Researcher: The target is a polymerase nucleotidyl transferase domain-containing protein: MKLIKPEEHLAIAEFKQKIIDKFGRAEVTIFGSKARGNENVYSDIDLLVLLEGEVNNSIEEEIFDLGFEVELKYDVILGIVIYSKKFWNSSGKLLPLYNNISREGIIVQ

The starting nanobody, numbered sequentially along its chain, is: DVQLVESGGGLVQPGGSLRLSCAASGFTSNIPDMSWFRQAPGKEREFIGAILLPLDEAYYAVSEKGRFTISRDNSKNTLYLQMNSLRPEDTAVYYCAAGSEEYVLSSEDEYTYWGQGTLVTVSS

Modelled complex:
Amino acid sequence: MKLIKPEEHLAIAEFKQKIIDKFGRAEVTIFGSKARGNENVYSDIDLLVLLEGEVNNSIEEEIFDLGFEVELKYDVILGIVIYSKKFWNSSGKLLPLYNNISREGIIVQ
Amino acid sequence: DVQLVESGGGLVQPGGSLRLSCAASGFTSNIPDMSWFRQAPGKEREFIGAILLPLDEAYYAVSEKGRFTISRDNSKNTLYLQMNSLRPEDTAVYYCAAGSEEYVLSSEDEYTYWGQGTLVTVSS
């Protein structure tokens, strides 16, 4: 049983490239069941997006729109969480998600 | 016969750098997804990072962020691990692994082929 299907790998790569093309430098990290390697092939792909700049509602909407394009193209489901890198490396450290990602997360480069 | 052979390990001082190589041979088709793992004494084997086909995208455990770089030279069928800013905690046997058919990310149970490992010791 495969944890990351070929179309999921392509979807993640395309999603990351679309974000970089629109917003510049970004870090995309897989987390959740796909990162743990103990889930089935139908699990959502949970992605943390860290942007260099500030994040506002308009930027979030653009990223969700890019995610939707990728979801339709590759027939995948993306669970997208967005923060600024500044917040993530400061107050974000208090989030339970921060500990999970630090332990189990997989950075896409 | 498929063979993975790691090399480049040795003794290095804290703060130093090492480049590990994994030579792959015996594959009858394109070389599959490849990865690096390590196992410190008394610990379970842990994922470092992988390169997945078809895009040769590199994936890294968050715990290794910023110090290690994985690359592959397809003309030599060789996977590399560049390790910088080494710490005593990086002392381990480093393993190269290759998947059998399809995408395998961080789960060691899904990799079919393994090298015998190369020892890295970080000590003054």

Modeller: Every structure and binding effect here is a computed prediction rather than a measurement.

Researcher: The first round makes L52D, L53I and P54L in CDR2. Originally, L52 rests against the target's helix at H9, the L53 backbone hydrogen-bonds to that histidine, and P54 touches target L10. What happens?

Modeller: The design ranks far lower than the start, with no reliable bound arrangement. Putting a charge at a packing position or removing proline's rigidity could disturb the loop, but the edits cannot be separated.

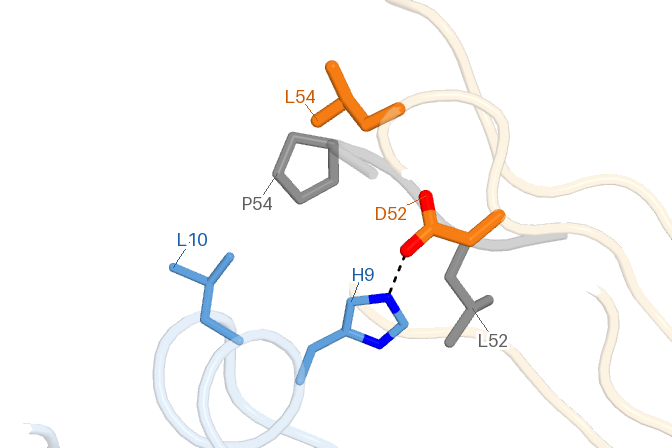
L52D and P54L near target H9 and L10, with old side chains gray, new ones orange and target residues blue. Dashes in these pictures mark polar contacts in a single prediction; the description keeps to bonds found in a majority of the models.

Researcher: Back on the starting design, what about A58Q? This CDR2 alanine forms a backbone-to-backbone hydrogen bond with target Q109.

Modeller: It ranks about the same and is not kept. Glutamine makes the same bond, which needs no particular side chain.

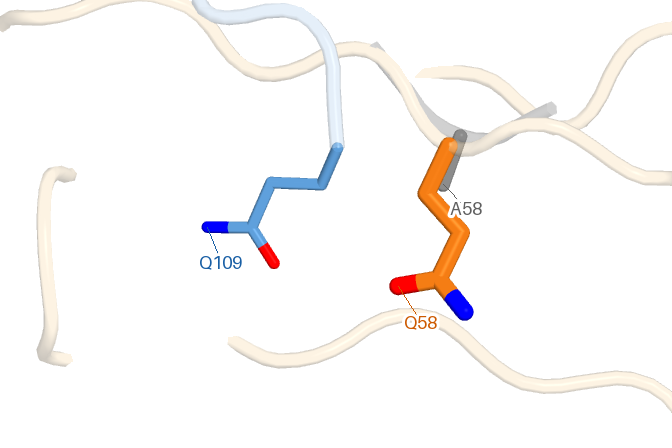
A58Q beside target Q109.

Researcher: And Y59N? In CDR2, Y59 hydrogen-bonds to target H9 and lies against H9, I30, I106 and V108.

Modeller: That is expected to hurt badly, and the binder can no longer be placed with confidence. Asparagine is probably too short and polar to span the histidine and those hydrophobic strand residues.

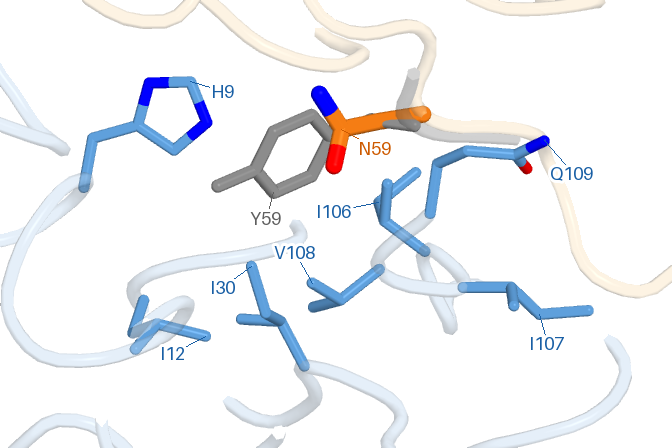
Y59N among target H9, I30, I106 and V108.

Researcher: Returning to the alanine whose backbone pairs with target Q109, how does A58T fare?

Modeller: The ranking hardly moves, so alanine stays. The backbone bond survives a branched side chain too, again suggesting that the main chain matters most here.

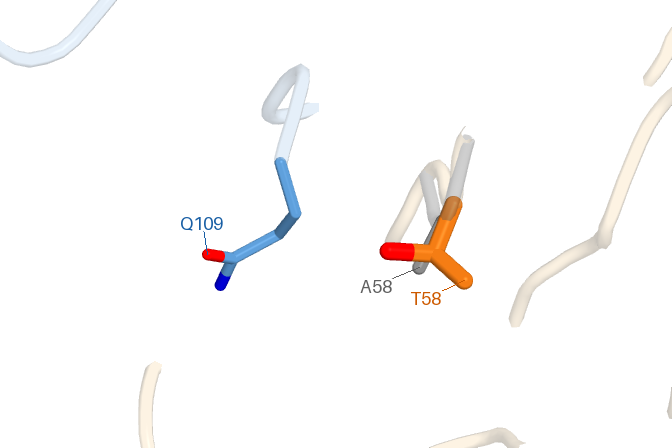
A58T beside target Q109.

Researcher: The next round combines L55W in CDR2 with E102Y and E110F in CDR3. L55 contacts target L10, E102 contacts target K2, and E110 only grazes target M1.

Modeller: Together they rank far lower. No dependable pose emerges, so contacts cannot explain the loss. The added aromatic bulk may fit poorly, or the lost negative charges may matter.

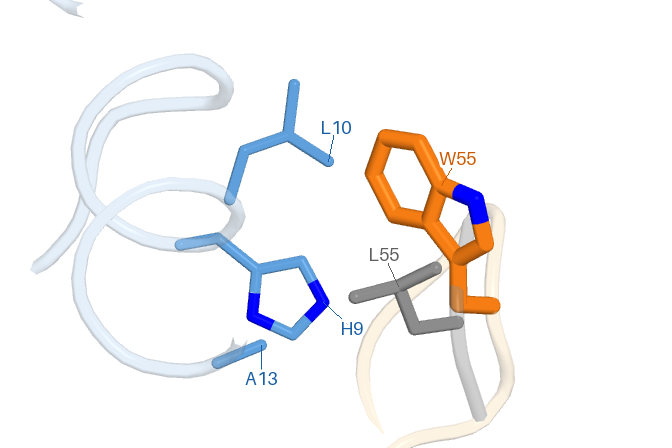
L55W near target H9, L10 and A13.

Researcher: What does L55W do alone, replacing the leucine against target L10?

Modeller: It is expected to hurt, though less than the combination. Its placement is also uncertain. Tryptophan may be too large beside this helix, and the CDR3 edits apparently add to the harm when present.

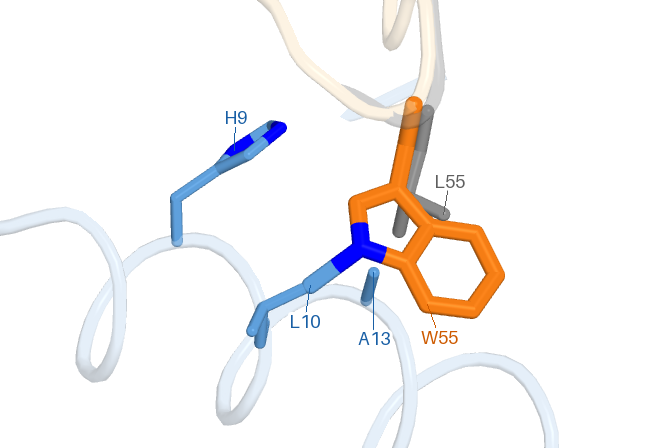
The single edit L55W beside target H9, L10 and A13.

Researcher: How about Y103S? This CDR3 tyrosine lies across target K2, I4, K5, P6 and H9.

Modeller: It ranks level with the start and is set aside. Serine merely brushes target K2, L3 and I4, so the ring's broad contact seems to contribute little overall.

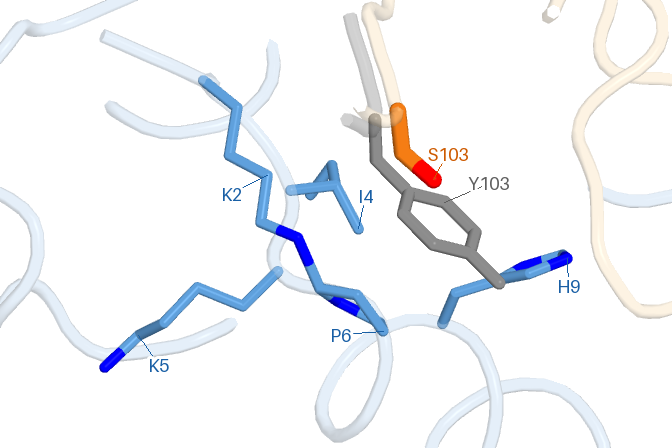
Y103S alongside target K2, I4, K5, P6 and H9.

Researcher: What of L53E, at the CDR2 leucine whose backbone bonds to target H9?

Modeller: No real change is expected, and leucine stays. Glutamate scarcely reaches H9, but binder E57 gains contact with target Q109, and binder Y103 pairs its backbone with that of target I4. These shifts may cancel out.

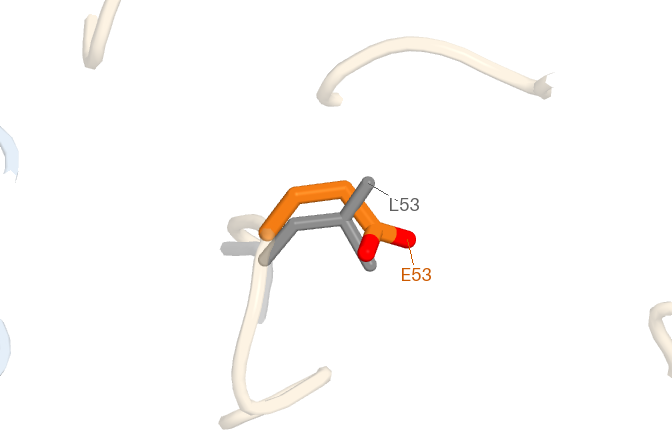
L53E, with no target residue close enough to draw.

Researcher: And S107L in CDR3, where serine just skims target L3 and G37?

Modeller: The design ranks about where it did, so the edit is dropped. Leucine settles against target M1, while binder S106 loses its hydrogen bond to the backbone of target A35, possibly an even trade.

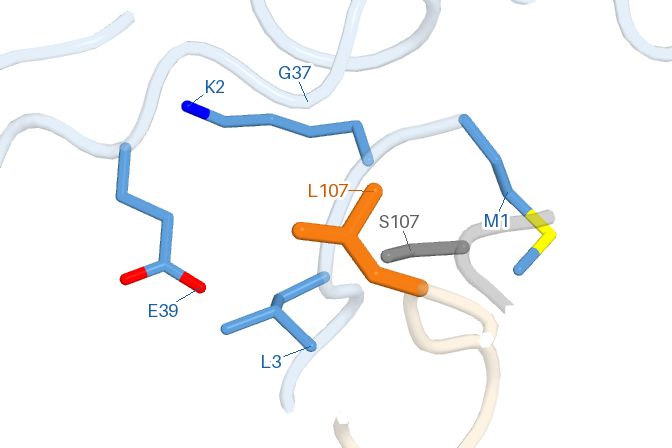
S107L near target M1, L3 and G37.

Researcher: What if the CDR2 leucine touching target L10 is changed by L55P?

Modeller: That ranks higher and becomes the best design so far. Proline meets target A13 and its backbone hydrogen-bonds to H9. Binder E57 gains a salt bridge to target K16, although binder Y103 loses its contact with target H9 and binder S106 its bond to target A35. The proline ring may hold the loop in a shape that suits the helix.

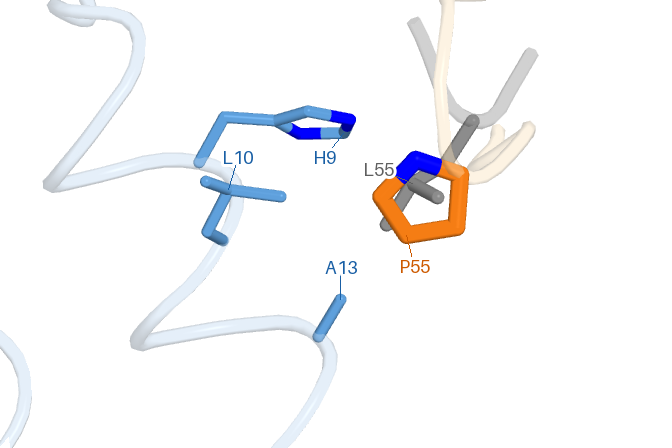
L55P beside target H9, L10 and A13.

Researcher: With P55 carried forward, what does Y59F do to the tyrosine that bonds to target H9 and covers I30, I106 and V108?

Modeller: It is expected to hurt greatly, leaving no convincing pose. Phenylalanine keeps the ring and lacks only the hydroxyl, which suggests that the hydrogen bond to H9 is crucial.

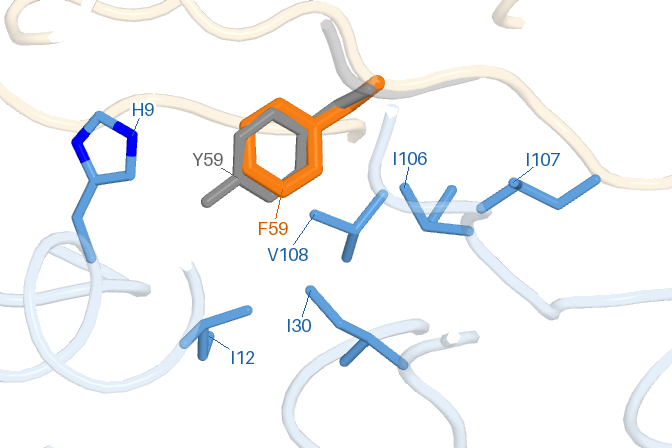
Y59F among target H9, I30, I106 and V108.

Researcher: Next come L52I, L53G and E57I together in CDR2. L52 sits against target H9, L53 now barely reaches it, and E57 touches target H9 and A13 while forming the salt bridge to K16.

Modeller: This ranks far higher, and all three edits join the best design so far. I52 keeps the H9 contact, G53 remains marginal, and I57 lies against H9 and A13 without the salt bridge. A hydrophobic side chain may suit that helix face better, and glycine may ease the turn, but no edit can be credited individually.

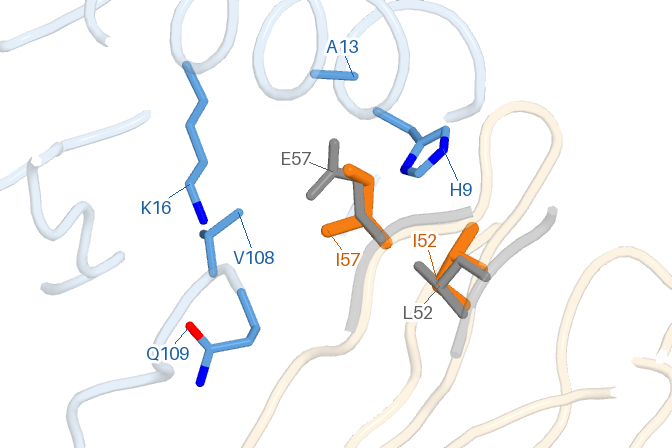
E57I and L52I near target H9, A13 and K16.

Researcher: On that design, what about P55H? The proline's backbone is bonded to target H9.

Modeller: It ranks lower. Histidine contacts target L10 and the backbone bond disappears, though binder L105 gains contact with target I106. The loop probably loses the shape that proline supports.

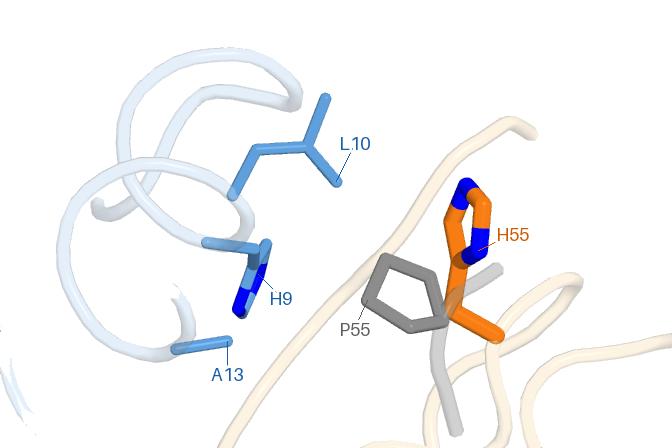
P55H beside target H9, L10 and A13.

Researcher: And P55Q, replacing the same proline bonded to target H9?

Modeller: Glutamine is also expected to hurt, so proline stays. It likewise exchanges the H9 bond for contact with L10, while binder L105 meets target I106. The same response to a different side chain points to the missing proline as the cause.

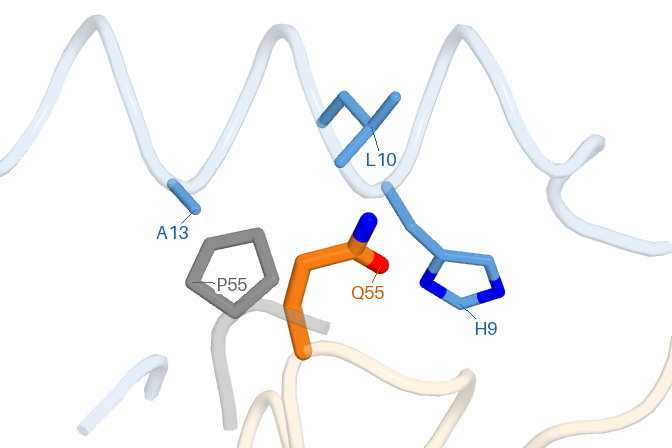
P55Q beside target H9, L10 and A13.

Researcher: Another round combines P55N, Y103V and E110F. P55 has its bond to target H9, Y103 pairs backbones with target I4 and touches P6, and E110 has no lasting contact.

Modeller: The combination ranks lower. Valine rests against target I4 and H9, while neither N55 nor F110 engages the target consistently. Losing proline would fit the earlier rounds, although its effect is not isolated here.

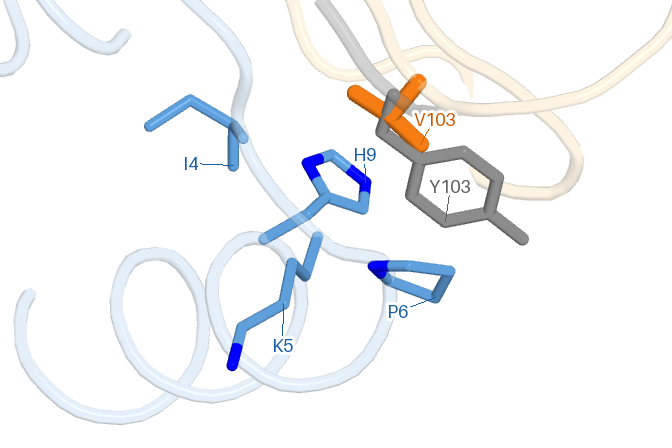
Y103V alongside target I4, K5, P6 and H9.

Researcher: What about Y59N with the CDR3 edits V104L and S106W? Y59 bonds to target H9 and contacts I4, H9, I30, I106 and V108. V104 touches target L3 and I4, and S106 grazes target L3.

Modeller: These rank far lower. N59 retains only target I106, L104 touches target L3 and G37, and W106 covers target I4, I30 and I106. Tryptophan thus takes over part of the tyrosine's surface, but the H9 bond is not replaced, which may explain the loss.

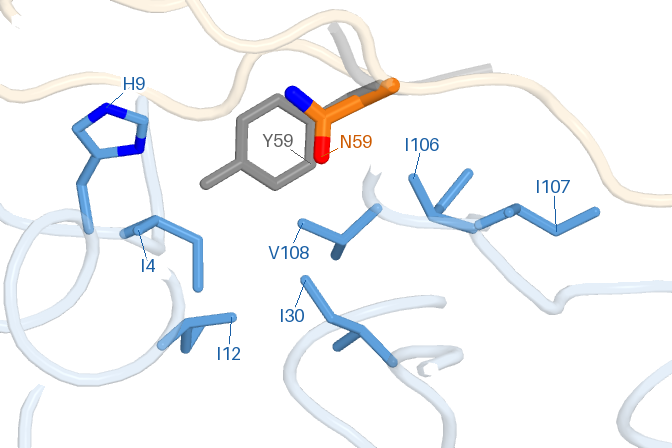
Y59N among target I4, H9, I30, I106 and V108.

Researcher: How does L105R fare? In the best design so far, this CDR3 leucine lightly brushes target M1, K2 and L3.

Modeller: Its rank is essentially unchanged, and leucine is retained. Arginine just reaches target K5. Binder D33, F47 and I52 gain contacts with target L3, M1 and I4, respectively, while binder K65 loses a salt bridge to target E27. The interface seems to shift without net benefit.

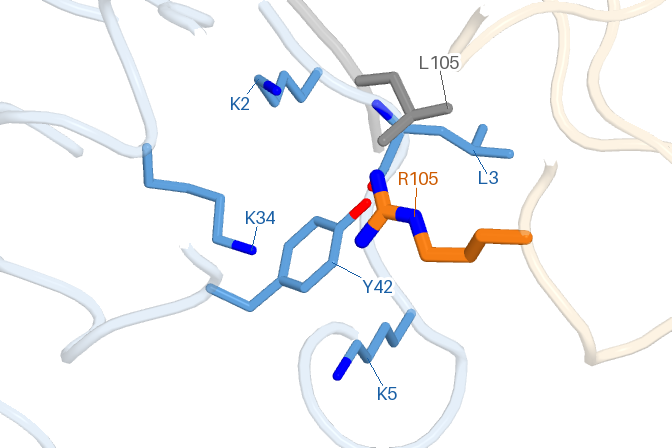
L105R near target K2, L3 and K5, with the old binder laid onto the new pose.

Researcher: And E110D, at the CDR3 glutamate with no persistent target contact?

Modeller: It is expected to help and is kept. Aspartate carries the same charge on a shorter side chain and only skims target M1, K2 and L3. Such faint contacts do not explain the gain.

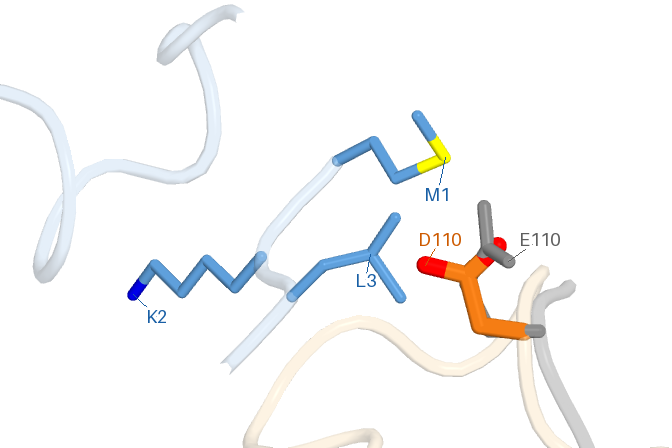
E110D near target M1, K2 and L3.

Researcher: Which design is best overall?

Modeller: The one carrying L52I, L53G, L55P, E57I and E110D, which ranks far higher than the start and has a confidently predicted interface: DVQLVESGGGLVQPGGSLRLSCAASGFTSNIPDMSWFRQAPGKEREFIGAIIGPPDIAYYAVSEKGRFTISRDNSKNTLYLQMNSLRPEDTAVYYCAAGSEEYVLSSEDDYTYWGQGTLVTVSS

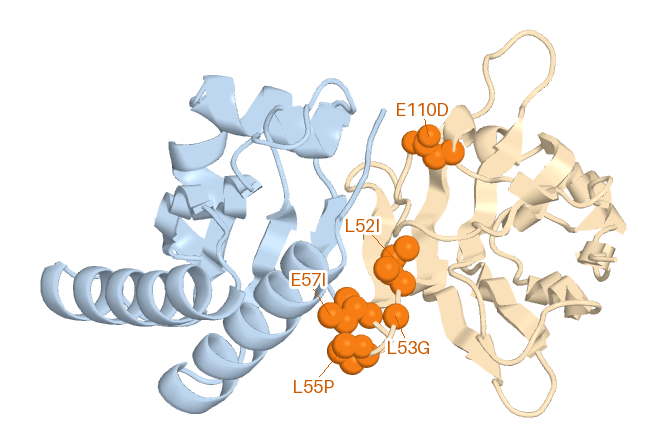
The final complex, with the target pale blue, the binder pale orange and side chains that differ from the start as orange spheres.

Researcher: What does this target want from a binder?

Modeller: The predictions favor a CDR2 fitted around target H9. Binder position 59 needs tyrosine, whose hydroxyl bonds to H9 while its ring covers target I4, I30, I106 and V108. Proline is preferred at 55, with its backbone bonded to H9. Isoleucines at 52 and 57, both against the helix, are favored as a set with glycine at 53.

Alongside, binder A58, Y60 and V62 pair backbones with target Q109, I107 and G105, respectively. Framework V62 adds hydrophobic packing and K65 forms a salt bridge to target E27, though the framework side chains are untested. CDR3 covers the target's N-terminal stretch and does better with aspartate than glutamate at 110. Binder positions 58, 103, 105 and 107 tolerate the single edits tried, without gain.

The predictions argue against shortening Y59 or removing its hydroxyl, and against tryptophan, histidine or glutamine at 55. Extra hydrophobic contact elsewhere should not be counted on to replace the tyrosine.